Client: What surface does this nanobody cover?

Consultant: It covers several strands and neighboring loops of a YdhG-like domain-containing protein from Actinomycetota. All structures and binding effects here are predicted, not measured.

Client: The target sequence is: MSVIDHHLKKFSGAQLETLQHLRETILSIVPQAKETLSYGMPAFEIDGKVVAGFDGFKNHCSYFPHSGSVLEELEDFPEWCEVSKGTLKFPIGKKLPKTLVRKLISVRRRQITEKQKGRSSVKPKK

The starting nanobody is: EVQLVESGGGLVQAGGSLRLSCVASGITIRNDPLAWYRQPPGNERDWVATIVDDSTLYADSVKGRFTVSRDNAKNTLYLQMNSLEPEDTATYYCWDHAAEIWGQGTLVTVSS

Predicted structure:
Amino acid sequence: MSVIDHHLKKFSGAQLETLQHLRETILSIVPQAKETLSYGMPAFEIDGKVVAGFDGFKNHCSYFPHSGSVLEELEDFPEWCEVSKGTLKFPIGKKLPKTLVRKLISVRRRQITEKQKGRSSVKPKK
Amino acid sequence: EVQLVESGGGLVQAGGSLRLSCVASGITIRNDPLAWYRQPPGNERDWVATIVDDSTLYADSVKGRFTVSRDNAKNTLYLQMNSLEPEDTATYYCWDHAAEIWGQGTLVTVSS
């Protein structure tokens, strides 16, 4: 039983179905990812870096990009989503489109690759 | 410029209480997922507590004893630690998920 299976035992009904659908969507995009917990919430890790996370709350579900800039690089979120710097909230019963989840993960993975190459040190100098 | 600064650590006897603070500057923590971690001497950093919006999560070892909260007006994250045990001895760090930054840490030592 994975750590995410254990974590999700506290949910039921439509919310559990919503969360499991998102989990399955993420795994379909990055089947090589290791399921883990990050800061106490479900997460997916590739080579020691978290590429996606999620959890359920009292009245909604959330996707966590694990970066404050992933969500600002994207546009055209479903109107029922609530977007902030580090959190994409969506209602119980709504399914994030796979194309959106793929974009979120792609941006995050690109950021990880850029940080590993030291992109922040490549800037104009006099 | 962007900083998280922890304070409130110190020496306390078992059964005592401490309140840790983490003041953010250069960023607003209002909608950010925030967490406390701790690093016991000679060990890896362990997750302690998380606050996301108004929801809180706790590691099993601290449930019922620790309370995480934030004051958005003061741009500050708190950790109220009650019923402290020697095993709670660690350097405590705050983490802002959206900014991807750590604080410098504040040492808590719990004596028996």

Numbering is sequential along each chain, not by an antibody scheme. Binder Ser55, in CDR2, touches target Phe57. Does Ser55 to Tyr leave binding intact?

Consultant: No, it impairs predicted binding. Tyrosine keeps that contact and hydrogen-bonds to target Lys10, but binder Leu57 loses target Met41, perhaps displaced by the added bulk.

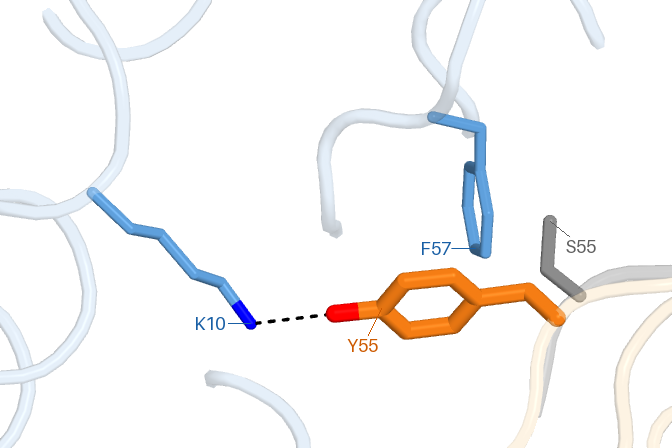
Ser55 to Tyr is shown with target Lys10 and Phe57, with the old side chain gray, the new orange and target residues blue. The close-ups each come from a single predicted structure, whose polar contacts are dashed; the text follows the consensus of the predictions, so the two can differ.

Client: Rate Ser55 to Leu instead.

Consultant: Harmful, the predictions suggest. Leucine also meets target Phe57, but binder Trp47 loses its hydrogen bond to the target's Tyr39 backbone. A large hydrophobic group may disturb the fit.

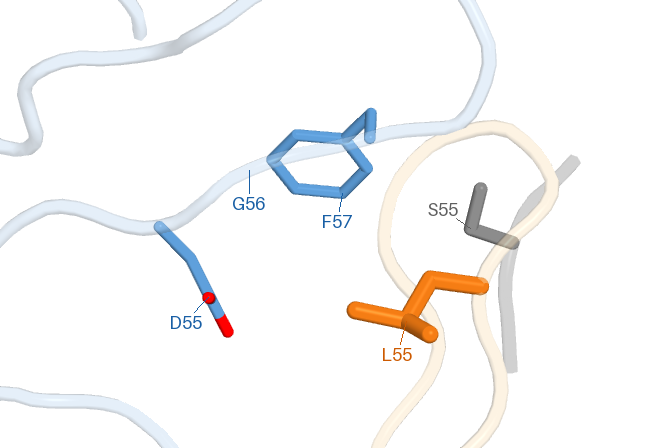
Ser55 to Leu is shown with target Asp55, Gly56 and Phe57.

Client: Is the Ser55 to Arg mutant a poorer binder than the running best?

Consultant: No, it is predicted to be equivalent. Arginine keeps target Phe57 and forms a salt bridge with target Asp55, but approaches the target's positive Lys10, while links to target Lys85 disappear. These effects may cancel, and serine stays.

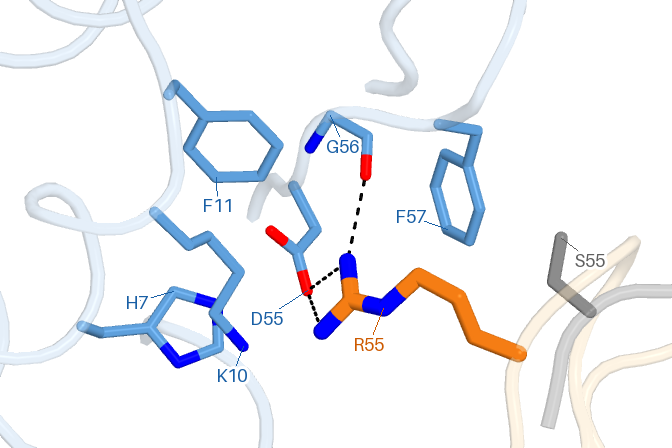
Ser55 to Arg is shown with target Lys10, Asp55 and Phe57.

Client: Binder Val52, in CDR2, rests against target Met41, Phe57 and Phe64. Does Val52 to Ile leave binding intact?

Consultant: No, modelled binding weakens. Isoleucine keeps those partners, but binder Pro33 loses target Phe64, suggesting crowding.

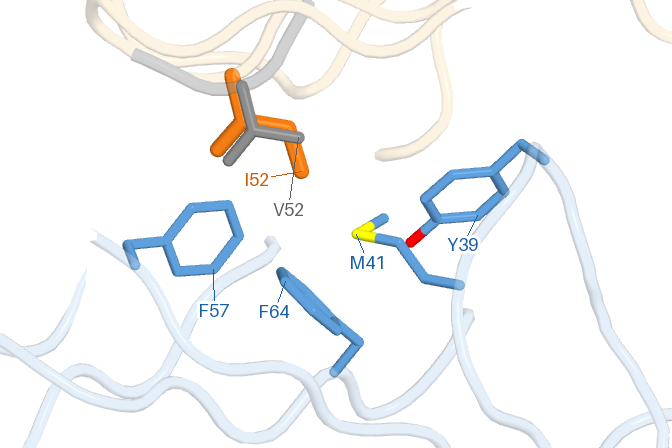
Val52 to Ile is shown with target Met41, Phe57 and Phe64.

Client: Binder Asp53, in CDR2, forms a salt bridge with target Lys89. Rate Asp53 to Tyr.

Consultant: Beneficial, by prediction, and it joins the running best. The ring lies against target Phe57, His60 and Ser62, with hydrogen bonds to Ser62 and Thr87. Covering this partly aromatic, partly polar patch probably outweighs the lost salt bridge.

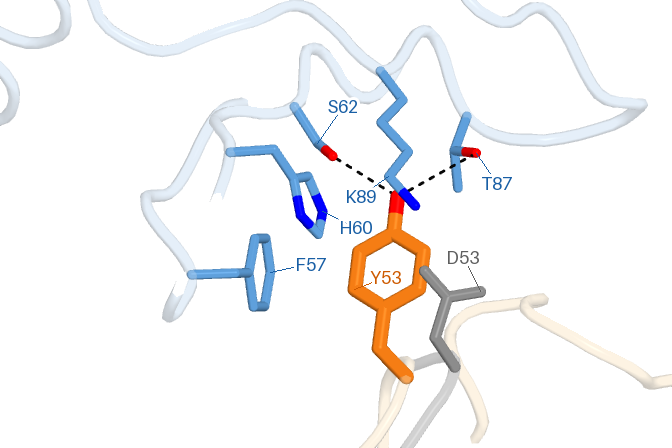
Asp53 to Tyr is shown with target Phe57, His60, Ser62, Thr87 and Lys89.

Client: Binder His97, in CDR3, touches target Tyr39 and His66 and hydrogen-bonds to the latter's backbone. Is the His97 to Leu mutant a poorer binder?

Consultant: No, it is a better predicted binder and is carried forward. Leucine keeps both partners without the hydrogen bond, so nonpolar fit may matter more here.

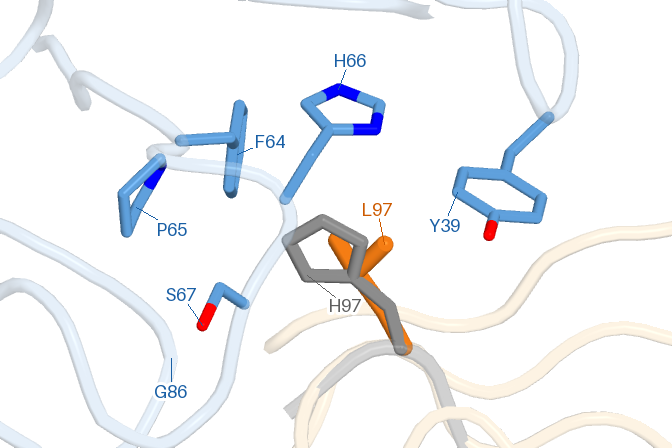
His97 to Leu is shown with target Tyr39 and His66.

Client: Binder Ala98, in CDR3, touches target Lys85 and shares a backbone hydrogen bond with target Gly68. Does Ala98 to Leu leave binding intact?

Consultant: No, predicted binding suffers. Leucine contacts target Gly68, Lys85 and Gly86, but the backbone bond goes and binder Glu100 loses target Ser67. The bulk may push the loops apart.

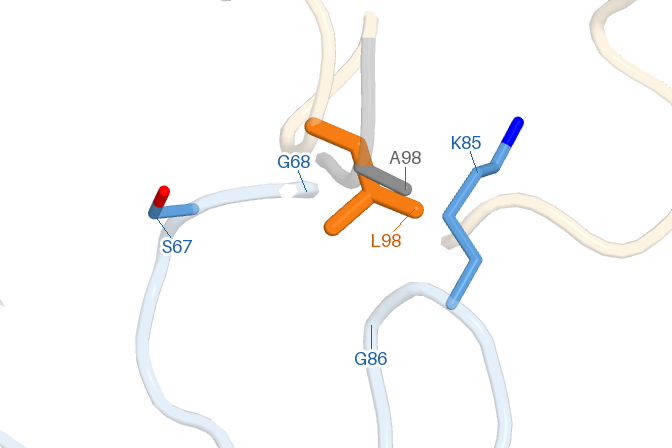
Ala98 to Leu is shown with target Ser67, Gly68, Lys85 and Gly86.

Client: Binder Val52 now touches target Phe57 and Phe64. Rate Val52 to Ser.

Consultant: Very harmful, according to the predictions. Serine keeps only target Phe57, and binder Tyr53 loses target Ser62. A small polar group probably covers these rings poorly.

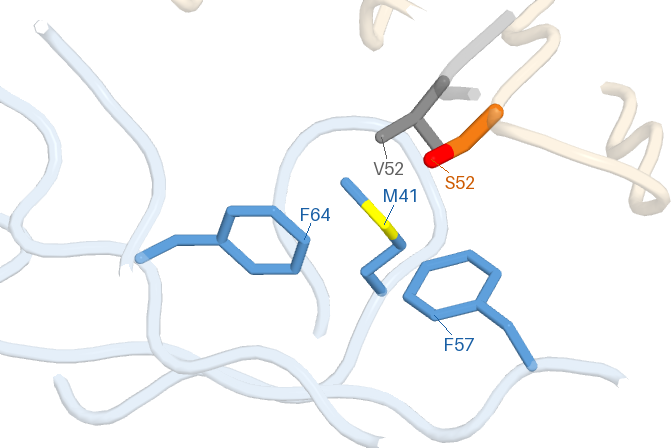
Val52 to Ser is shown with target Met41, Phe57 and Phe64.

Client: Binder Pro33, in CDR1, meets target Phe64 and Thr87. Is the Pro33 to Leu mutant a poorer binder?

Consultant: No, it is predicted to bind far better and becomes the running best. Leucine spans target Tyr39 and Phe64, plausibly a good hydrophobic match. The nanobody also shifts, losing binder Asp32's salt bridge to target Lys85 while CDR3 rearranges its contacts, so the gain may not be purely local.

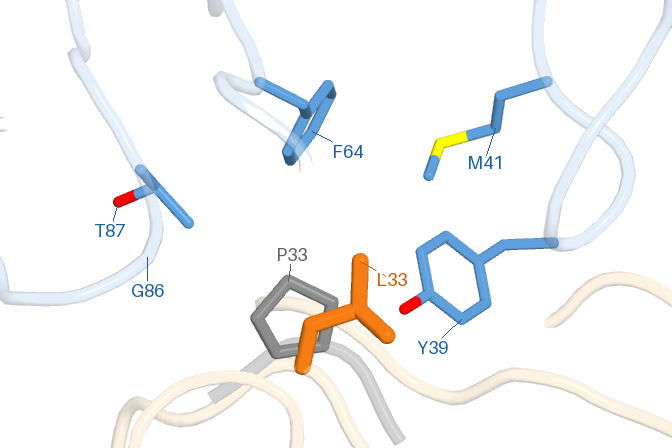
Pro33 to Leu is shown with target Tyr39, Phe64 and Thr87.

Client: Binder Trp95, in CDR3, leans against target Tyr39 and hydrogen-bonds to it. Does Trp95 to Tyr leave binding intact?

Consultant: No, computed binding declines. Tyrosine keeps the contact but not the hydrogen bond, which may depend on the indole's geometry.

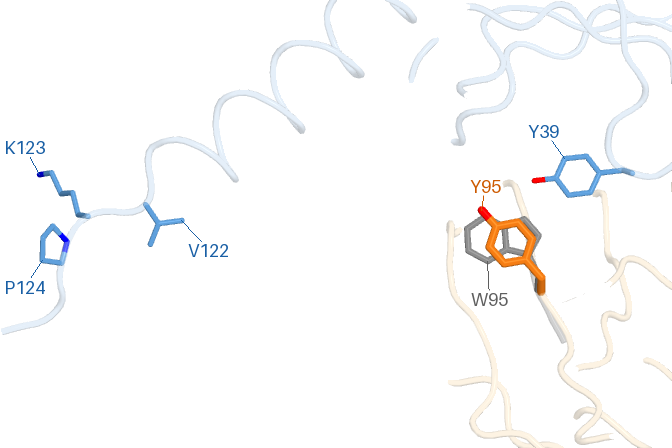
Trp95 to Tyr is shown with target Tyr39 and Pro124.

Client: Binder Leu33 spans target Tyr39 and Phe64. Rate Leu33 to Val.

Consultant: It is expected to be harmful. Valine touches both rings too, so the contacts don't explain the decline. Its shorter side chain may fill the space less well.

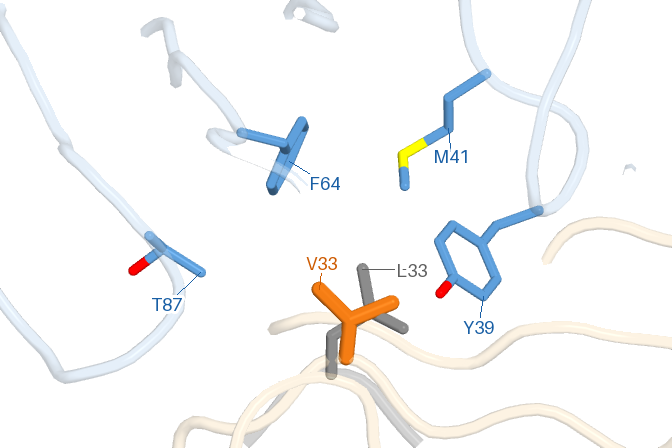
Leu33 to Val is shown with target Tyr39 and Phe64.

Client: Binder Tyr53 covers target Phe57, His60, Ser62 and Thr87. Is the Tyr53 to Leu mutant a poorer binder?

Consultant: Yes, by prediction. Leucine retains only target His60, probably because it lacks both a flat ring and a hydrogen-bonding group.

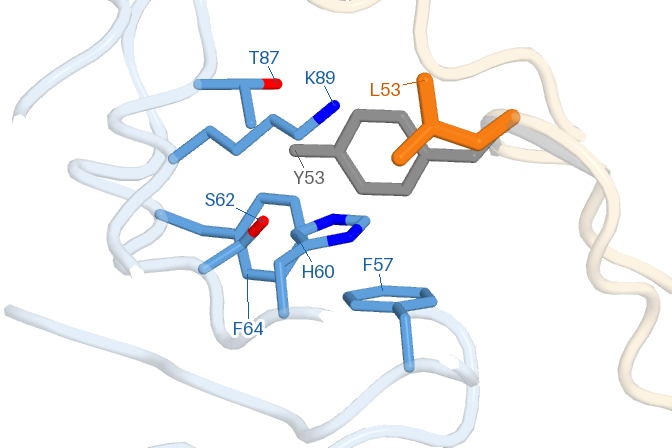
Tyr53 to Leu is shown with target Phe57, His60, Ser62 and Thr87.

Client: Binder Ala35, in CDR1, just grazes target Tyr39. Does Ala35 to Met leave binding intact?

Consultant: No, it severely impairs predicted binding. Methionine reaches target Tyr39, but binder Thr50 no longer rests against that residue and binder Trp95 loses it entirely. The longer side chain seems to displace better partners.

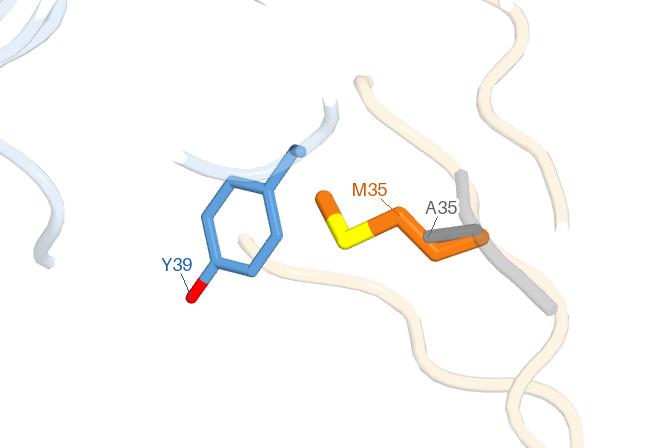
Ala35 to Met is shown with target Tyr39.

Client: Binder Leu57, in CDR2, touches target Met41. Rate Leu57 to Ile.

Consultant: Neutral, the predictions suggest. Isoleucine keeps target Met41 and adds Gly40. Either hydrophobic shape seems to serve, and leucine stays.

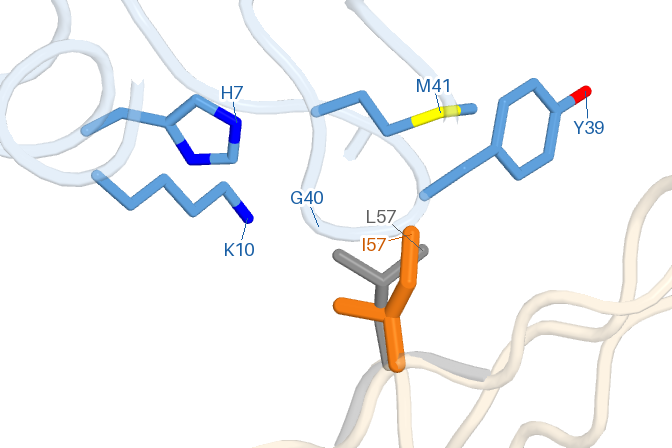
Leu57 to Ile is shown with target Gly40 and Met41.

Client: Binder Leu97 contacts target Tyr39, His66 and Ser67. Is the Leu97 to Phe mutant a poorer binder?

Consultant: Yes, as modelled. Phenylalanine trades target Ser67 for Gly86, and binder Glu100 no longer nestles against target Gly68. As with histidine, a flat ring may fit less well than leucine.

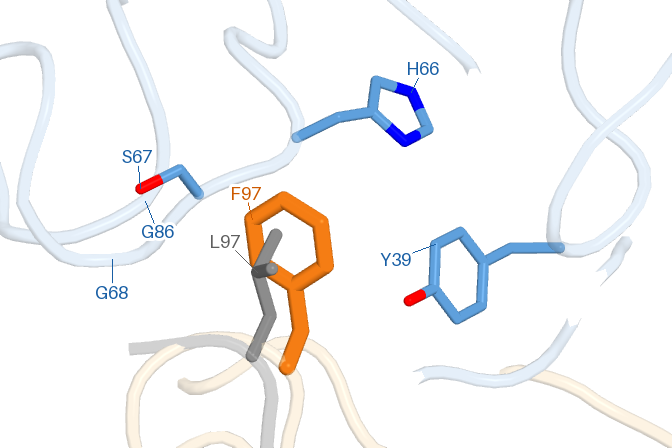
Leu97 to Phe is shown with target Tyr39, His66, Ser67 and Gly86.

Client: Binder Thr50, in CDR2, touches target Tyr39 and hydrogen-bonds to its backbone. Does Thr50 to Arg leave binding intact?

Consultant: No, predicted binding falls sharply. Arginine keeps both interactions, but binder Leu33 loses target Phe64, and the binder's framework Trp47 loses target Tyr39 and Gly40. The long, charged side chain probably disrupts its neighbors.

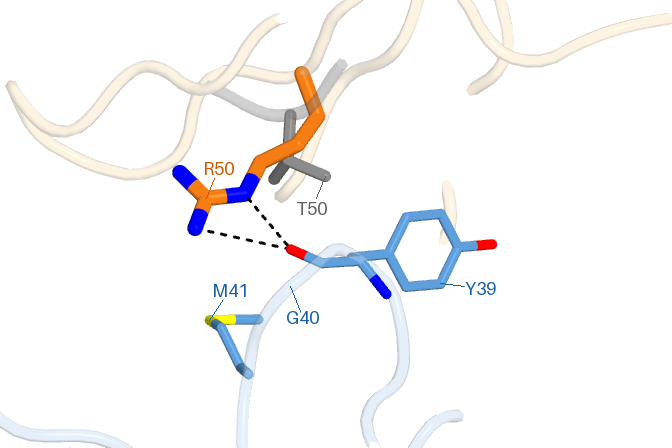
Thr50 to Arg is shown with target Tyr39, Gly40 and Met41.

Client: Binder Tyr53 hydrogen-bonds to target Ser62 and Thr87. Rate Tyr53 to His.

Consultant: It is expected to be neutral, so tyrosine stays. Histidine contacts target Phe57, His60, Thr87 and Lys89 and hydrogen-bonds to Ser62, suggesting that another polar ring can do the job.

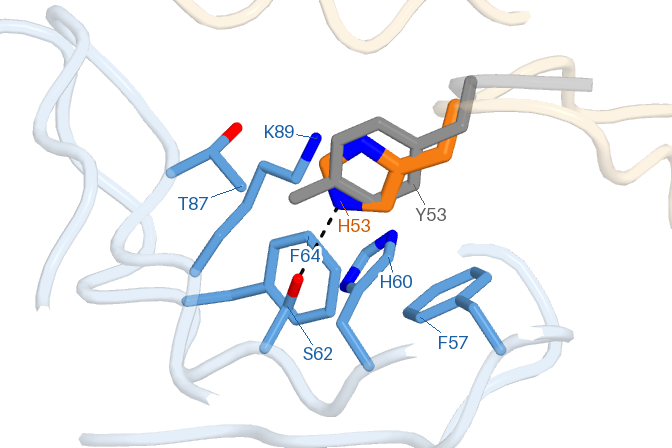
Tyr53 to His is shown with target Phe57, His60, Ser62, Thr87 and Lys89.

Client: Binder Thr28, in CDR1, now has no lasting target contact. Is the Thr28 to Asp mutant a poorer binder?

Consultant: No, predicted binding is equivalent, probably because aspartate doesn't engage the target either. Threonine stays.

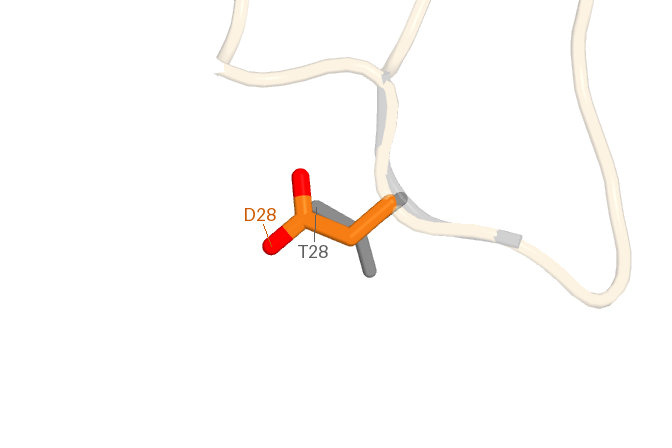
Thr28 to Asp is shown with no target residue close enough to draw.

Client: Which design is best overall?

Consultant: The one carrying Pro33 to Leu, Asp53 to Tyr and His97 to Leu. It is predicted to bind far better than the start, with a confidently modelled interface.

Its sequence is: EVQLVESGGGLVQAGGSLRLSCVASGITIRNDLLAWYRQPPGNERDWVATIVYDSTLYADSVKGRFTVSRDNAKNTLYLQMNSLEPEDTATYYCWDLAAEIWGQGTLVTVSS

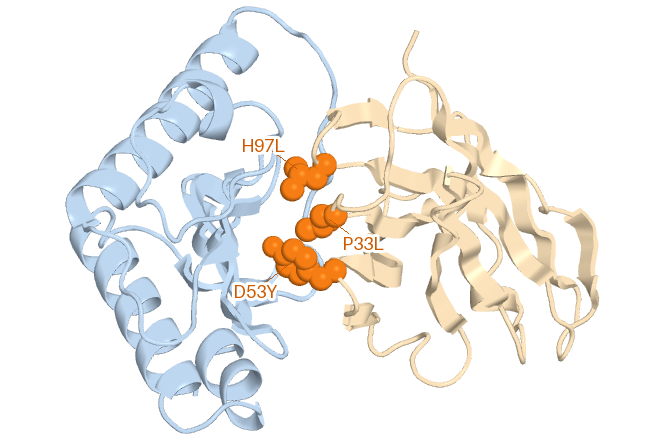
The final complex shows the target in pale blue, the binder in pale orange and the substituted side chains as orange spheres.

Client: What does this target want from a binder?

Consultant: The predictions favor a close, largely hydrophobic fit around target Tyr39 and Phe64. Binder Leu33 spans both, while Trp47, Thr50, Trp95 and Leu97 surround the tyrosine, with hydrogen bonds from Thr50 and Trp95. Near target Phe57, they favor valine at binder position 52 and a hydrogen-bonding ring, tyrosine or histidine, at 53. Leucine or isoleucine at binder position 57 covers target Met41.

On the binder, they argue most strongly against methionine at 35, arginine at 50 and serine at 52. They also disfavor large hydrophobic substitutions at 55 and 98, and rings at 97. An added contact seems worth little when it costs the neighbors theirs.